The target is ribonuclease VapC from Acidobacteriota: MKIVLDTNVLVAAMIARGVCADLFERVIADHELMLSPHILGEFERVMISKFKFDKARVERSLALFRRVGQIVMPEPLAEPVCRDRDDDAVLALAQSSGADCLVTGDDDLLILGSFRRIPIISPRTFLTFEPLHDAE

The starting antibody Fv, with heavy chain (HC) and light chain (LC) each numbered sequentially: VH: QVQLQQSGADLVRPGASVKLSCTASGFVDISTKTHWVKQRPEQGLEWIGRIKIYNDSTKYAPKFQDKATLTADTSSNTAYLQLSSLTSEDTAVYYCGRGRSIESWGQGTTLTVSS VL: DIVMTQSQKLMSTSVGDRVSITCKASQIVNKFLAWYQQKPGQSPKPLIYLASIRYTGVPDRFTGSGSGTDFTLTINNVQSDDLADYFCLQGHQYPDTFGAGTKLELK

This is the structural model for those sequences.
Amino acid sequence: MKIVLDTNVLVAAMIARGVCADLFERVIADHELMLSPHILGEFERVMISKFKFDKARVERSLALFRRVGQIVMPEPLAEPVCRDRDDDAVLALAQSSGADCLVTGDDDLLILGSFRRIPIISPRTFLTFEPLHDAE
Amino acid sequence: QVQLQQSGADLVRPGASVKLSCTASGFVDISTKTHWVKQRPEQGLEWIGRIKIYNDSTKYAPKFQDKATLTADTSSNTAYLQLSSLTSEDTAVYYCGRGRSIESWGQGTTLTVSS
Amino acid sequence: DIVMTQSQKLMSTSVGDRVSITCKASQIVNKFLAWYQQKPGQSPKPLIYLASIRYTGVPDRFTGSGSGTDFTLTINNVQSDDLADYFCLQGHQYPDTFGAGTKLELK
Repeated sequence: MKIVLDTNVLVAAMIARGVCADLFERVIADHELMLSPHILGEFERVMISKFKFDKARVERSLALFRRVGQIVMPEPLAEPVCRDRDDDAVLALAQSSGADCLVTGDDDLLILGSFRRIPIISPRTFLTFEPLHDAE
Repeated sequence: QVQLQQSGADLVRPGASVKLSCTASGFVDISTKTHWVKQRPEQGLEWIGRIKIYNDSTKYAPKFQDKATLTADTSSNTAYLQLSSLTSEDTAVYYCGRGRSIESWGQGTTLTVSS
Repeated sequence: DIVMTQSQKLMSTSVGDRVSITCKASQIVNKFLAWYQQKPGQSPKPLIYLASIRYTGVPDRFTGSGSGTDFTLTINNVQSDDLADYFCLQGHQYPDTFGAGTKLELK
């Protein structure tokens, strides 16, 4: 399946072992990770500014993402959907990449349930389902 | 599903500051955001603001812009509400919440501001 | 700020009745409207999100309807356990805002 992981999921996966780390490993092993410059740019900014990772460590993570994922240049949404602009950028990637699901911890995205028939689910929900045939 | 454990009741003097906590447990990831809500019997429920745990992005209701400060400790999966320059108007129960349209609520923290 | 108005502060009912609680927004909130139940000394309990979708575990006698500005929570076959305060929340535009609540009590 084609999977979009929101920036909050990628950050969580890289800072500690847990749900998001396990999810990331499953996605790169069994699925196609869809990425955009927006997600990669936000990831870089957050890892440096909040988590104080040195630049070399952040570059290793970005290099991994570029190696295992597919970079898409999404078209902006025709109309605003979410009250936060960064959420609309993630929806734009999901639509433009033809994603089979979007995985996020953001409640403003999760409340939608789906976007353009693309399921929006939590990291925990992803790990408890068979994502190849069930996109809840 | 997610359990939100809030800090215990507090009694403080006017003019002081207090820091309330909300820790998520169970199968929870740090990608979610935490909401804070104030409840007084006569005033009902008031949304204070929210913080995105992964990047510290905050939004505040205008009424609380100069009263409340939201912070988070990612390593402990804990969100904090700091209230400054306390007055009797700050006496209330304070809830944290997570999930879609605030699906999961903490047990609440009673704050009493008394001289 | 979007003002959420629950015009009924108190409603009296009997077990087995059907009750409708209304919530009106001062501006369009589309479908971003949630309903909560609260009993004295307890945290709010989630009932409905997106105007009409029940949270997991909420009995189907609770139904939500409406969109835009006018919303209704309907409780069919009221049970004694349903006697509580009910309030709405809009999440369409910052800041999130609550209705003042409607208390449901026995006749």

All structures and binding outcomes here are computed predictions, not measurements.

## HC Asp56Leu

Does HC Asp56Leu make this a better or a worse binder?

Prediction: A far worse binder. In CDR-H2, the aspartate forms a salt bridge with target Lys50. Leucine cannot pair with that charge, a plausible cause, although the mutant cannot be placed reliably on the target. The starting design remains the parent.

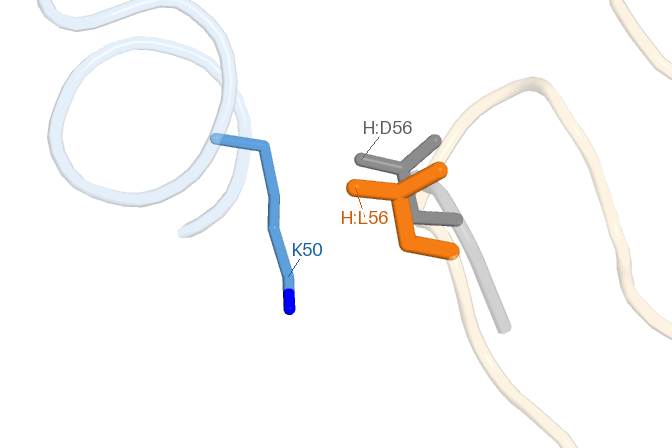
HC Asp56Leu beside target Lys50, with the old side chain gray, the new one orange and the target blue. Throughout, dashed lines are the polar contacts of just the one model drawn; the description keeps to bonds found in a majority of the models.

## HC Lys33Tyr, LC Phe32Gln

After HC Lys33Tyr and LC Phe32Gln, does binding go down?

Prediction: Yes, it goes down. The CDR-H1 lysine forms salt bridges with target Asp84, Asp106 and Asp108; tyrosine trades these for hydrogen bonds to Asp84 and Asp108. In CDR-L1, phenylalanine rests against target Leu112, whereas glutamine only grazes Ile111. Either loss could be responsible.

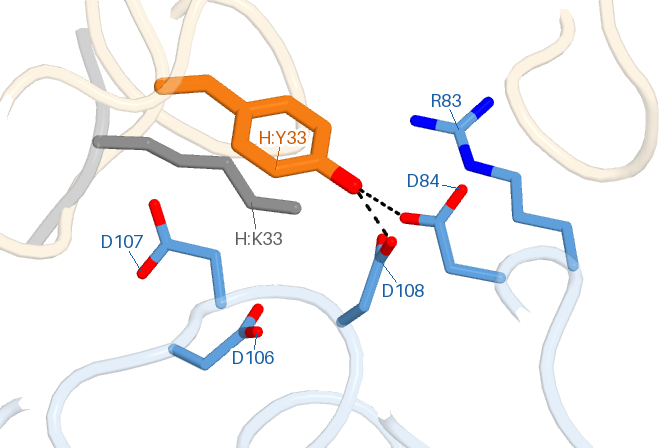
HC Lys33Tyr near target Asp84, Asp106 and Asp108.

## HC Tyr54Gly, HC Gly99Lys

Which way does binding move with HC Tyr54Gly and HC Gly99Lys?

Prediction: Neither way, so the parent stays. The CDR-H2 tyrosine contacts target Thr7, Asn8, Val11 and Val46 and hydrogen-bonds to Glu42, while glycine hardly reaches that surface. In CDR-H3, lysine replaces a backbone hydrogen bond to target Asp107 with packing. New CDR-H1 contacts with target Gly105 and Asp106 may offset the missing ring.

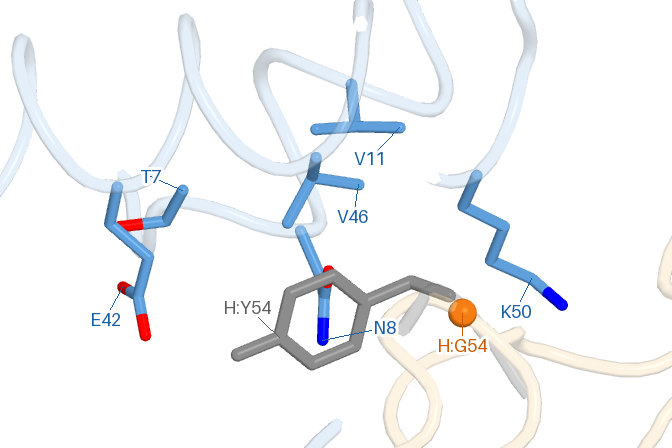
HC Tyr54Gly near target Asn8, Val11, Glu42 and Val46.

## HC Tyr54Leu, HC Asp56Tyr

Do HC Tyr54Leu and HC Asp56Tyr compromise recognition of the target?

Prediction: Yes, severely. CDR-H2 gives up both the hydroxyl that can bond to target Glu42 and the charge that pairs with Lys50, and no reliable bound arrangement emerges. The resemblance to HC Asp56Leu suggests that the acid matters, though this pair does not isolate it.

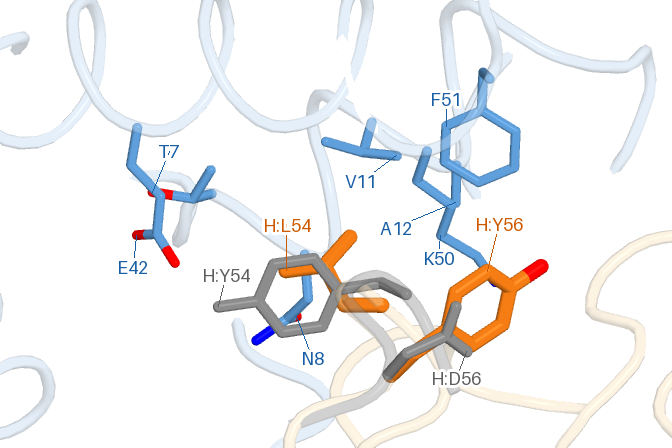
HC Tyr54Leu and HC Asp56Tyr laid onto the parent's pose, near target Asn8, Glu42 and Lys50.

## LC Gly91Pro, LC Tyr94Asn

Are LC Gly91Pro and LC Tyr94Asn likely to strengthen binding?

Prediction: No, they probably weaken it greatly. In CDR-L3, proline keeps glycine's backbone hydrogen bond to target Arg83. Asparagine also bonds to Arg83, but loses tyrosine's packing against target Arg83 and Asp84 and its hydrogen bond to Asp84. HC Lys33 also ends up near that arginine, where like charges may repel.

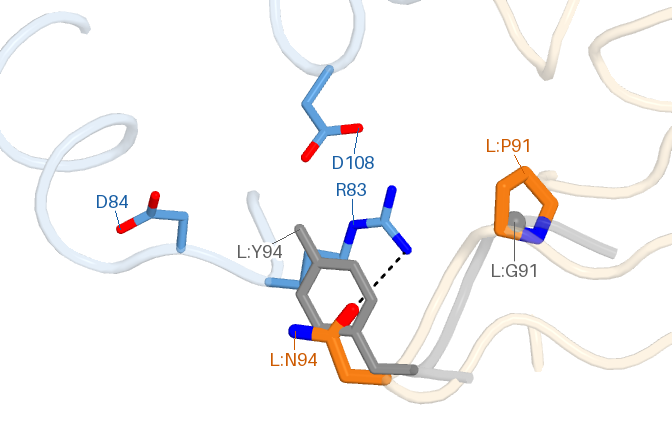
LC Gly91Pro and LC Tyr94Asn near target Arg83 and Asp84.

## HC Thr32Gly, LC Tyr94Leu

Do HC Thr32Gly and LC Tyr94Leu give a better or a worse binder?

Prediction: A worse binder. Glycine in CDR-H1 retains little of threonine's contact with target Gly105. Leucine still lies against target Arg83 but lacks tyrosine's hold on Asp84. HC Lys52 also loses its salt bridges to target Asp84 and Asp106, so the cost may be shared.

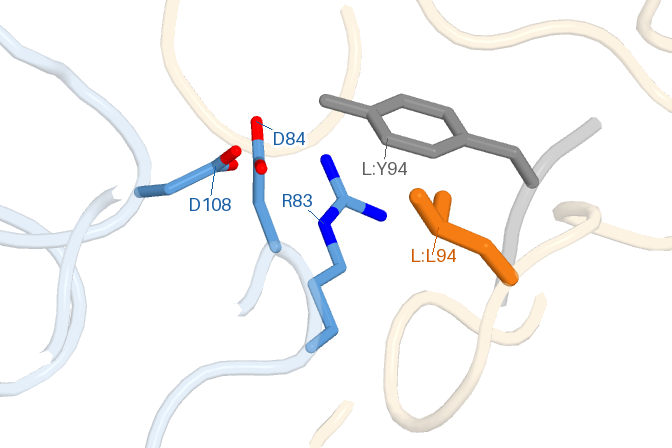
LC Tyr94Leu near target Arg83, Asp84 and Asp108.

## HC Tyr54Ser, LC Tyr49Phe

Does binding fall after HC Tyr54Ser and LC Tyr49Phe?

Prediction: Yes, it falls. Serine reduces the CDR-H2 tyrosine's broad contact to a hydrogen bond with target Asn8. In the LC framework, phenylalanine does not maintain tyrosine's packing against target Ile111. The salt bridge from HC Lys52 to target Asp84 also disappears, and any of these losses could contribute.

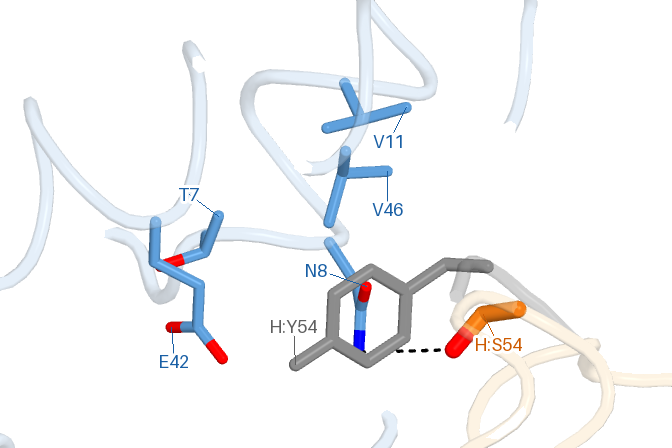
HC Tyr54Ser near target Asn8, Val11 and Glu42.

## LC Tyr49Leu, LC Leu50Val

In which direction do LC Tyr49Leu and LC Leu50Val shift binding?

Prediction: No appreciable shift, and the parent is kept. The framework position loses contact with target Ile111, but valine in CDR-L2 preserves the old leucine's hydrophobic contact with it. The LC Tyr49 ring therefore seems dispensable.

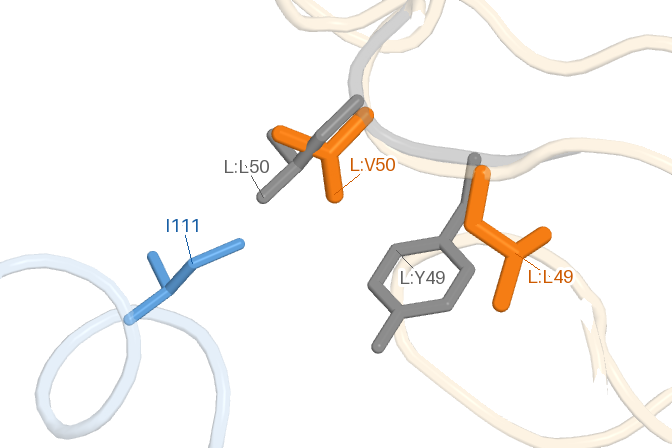
LC Tyr49Leu and LC Leu50Val near target Ile111, with the parent laid onto the mutant's pose.

## HC Gly99His

Does HC Gly99His compromise recognition?

Prediction: No, recognition is about the same. Histidine in CDR-H3 leans against target Asp107, where glycine makes a backbone hydrogen bond. The exchange appears even and is not carried forward.

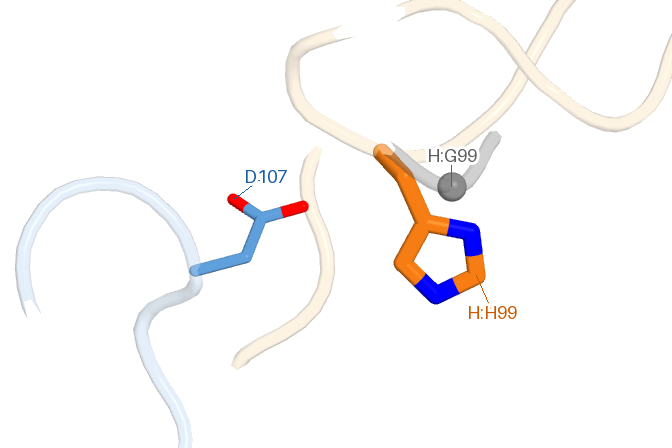
HC Gly99His near target Asp107, with the parent laid onto the mutant's pose.

## HC Tyr54Gln

Is HC Tyr54Gln likely to strengthen binding?

Prediction: No, it probably weakens it. Of tyrosine's contacts, glutamine keeps only target Asn8, and HC Ile30 loses touch with target Ala12. Removing the ring seems costly unless something compensates, as may happen in the mutant containing HC Tyr54Gly.

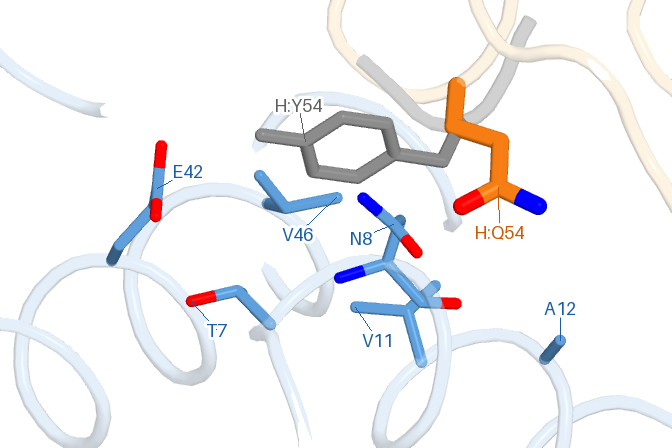
HC Tyr54Gln near target Asn8, Ala12 and Glu42.

## HC Lys33Ser, HC Arg100Phe

Is the binder better or worse with HC Lys33Ser and HC Arg100Phe?

Prediction: Better. Serine gives up lysine's salt bridges but hydrogen-bonds to target Asp107 through both backbone and side chain, while HC Lys52 picks up target Asp108. In CDR-H3, arginine touches target Leu110 and Ile111; phenylalanine spreads across Arg83, Asp107, Asp108 and Ile111 and adds a backbone hydrogen bond to Asp107. This grip on Asp107 may outweigh some lost packing by HC Ile30 and HC Tyr54. Neither substitution can be credited alone, and both enter the parent.

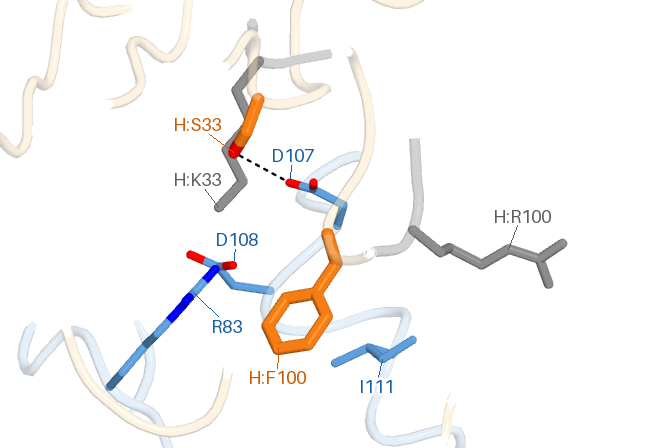
HC Lys33Ser and HC Arg100Phe near target Arg83, Asp107, Asp108 and Ile111, with the previous parent laid onto the mutant's pose.

## HC Ser31Leu

After HC Ser31Leu, does binding go down?

Prediction: Yes, it goes down. The CDR-H1 serine sits against target Asn8 and Gly105, hydrogen-bonding to Asn8. Leucine loses that bond and extends to target Cys20 and Pro123. Although HC Ile30 gains packing, HC Ser33 loses its bonds to target Asp107 and HC Phe100 leaves target Arg83, suggesting that the extra bulk displaces the loops.

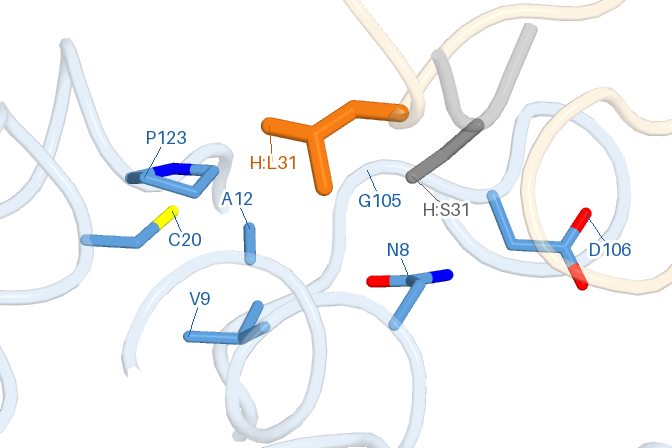
HC Ser31Leu near target Asn8, Cys20, Gly105 and Pro123.

## LC Tyr94Gln

Which way does LC Tyr94Gln move binding?

Prediction: Sharply downward. Glutamine still touches target Arg83 but loses tyrosine's packing and hydrogen bond with Asp84. Asparagine and leucine lose the same contacts, which suggests that spanning both target residues takes the ring and its hydroxyl.

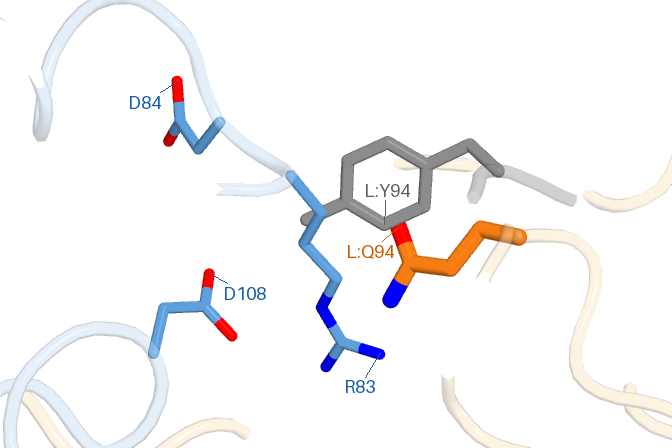
LC Tyr94Gln near target Arg83, Asp84 and Asp108.

## HC Ser31Ala

Does HC Ser31Ala compromise recognition?

Prediction: No, recognition improves. Alanine lacks serine's hydrogen bond but nestles against target Asn8, Gly105 and Asp106. HC Asp29, HC Ile30 and HC Thr32 gain contacts with target Gly105, Ala12 and Asp107, respectively, while polar links to target Asp87, Glu42 and Lys50 are lost elsewhere. A small side chain may let CDR-H1 settle in a way that leucine does not. This mutant becomes the parent.

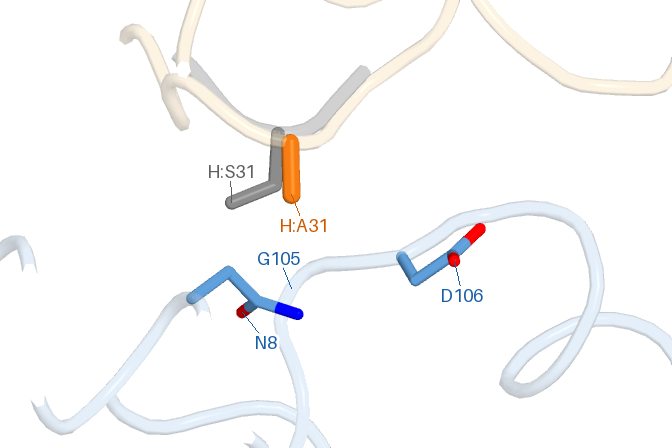
HC Ser31Ala near target Asn8, Gly105 and Asp106.

## HC Ile30Phe, HC Ile53Pro

Are HC Ile30Phe and HC Ile53Pro likely to strengthen binding?

Prediction: Yes, likely. In CDR-H1, isoleucine touches only target Ala12, whereas phenylalanine covers a largely hydrophobic helical patch of Asn8, Val11, Ala12, Ile15 and Phe51. In CDR-H2, proline makes a backbone hydrogen bond to target Lys50, which isoleucine merely brushes. HC Lys52 regains target Asp87, and HC Asn55 regains target Glu42. Added burial and a stiffer loop could each help, and both substitutions are kept.

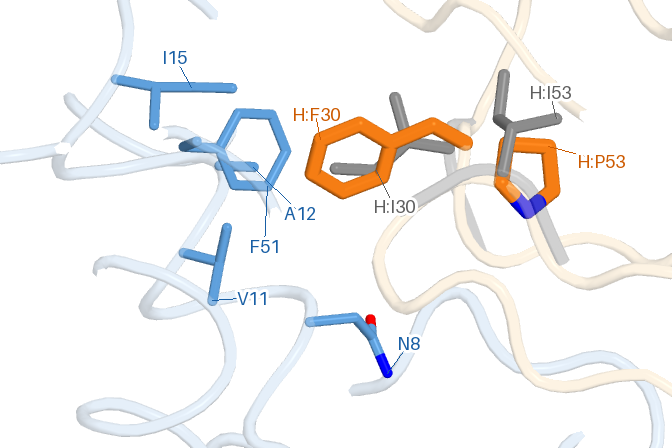
HC Ile30Phe and HC Ile53Pro with target Asn8, Val11, Ala12, Ile15 and Phe51.

## The best design and what the target wants

The best design carries HC Ile30Phe, Ser31Ala, Lys33Ser, Ile53Pro and Arg100Phe. Its interface is confidently modelled, and it is predicted to bind far better than the start.

Its sequence: VH: QVQLQQSGADLVRPGASVKLSCTASGFVDFATSTHWVKQRPEQGLEWIGRIKPYNDSTKYAPKFQDKATLTADTSSNTAYLQLSSLTSEDTAVYYCGRGFSIESWGQGTTLTVSS VL: DIVMTQSQKLMSTSVGDRVSITCKASQIVNKFLAWYQQKPGQSPKPLIYLASIRYTGVPDRFTGSGSGTDFTLTINNVQSDDLADYFCLQGHQYPDTFGAGTKLELK

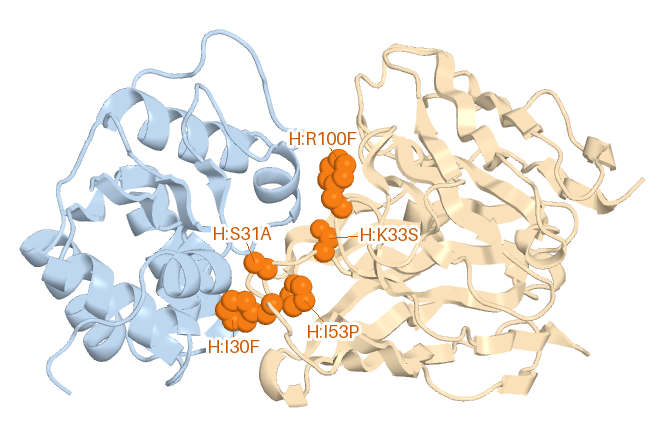
The final complex, with the target pale blue, the binder pale orange and side chains that differ from the start as orange spheres.

The predictions favor keeping an acid at HC 56 for target Lys50, tyrosine at LC 94 across target Arg83 and Asp84, and, less strictly, tyrosine at HC 54 by target Asn8 and Glu42. They also favor a small residue, preferably alanine, at HC 31. Supported only as pairs are an aromatic at HC 30 with proline at HC 53, and a small hydrogen-bonding residue at HC 33 with an aromatic at HC 100.

In the modelled complex, HC Arg50 and HC Lys52 meet the target's aspartates and LC Asp96 meets target Arg83, though no mutant tests these positions. HC 99, LC 49 and LC 50 appear more tolerant of change. The predictions argue against uncharged replacements at HC 56, bulk at HC 31 and loss of the tyrosine at LC 94.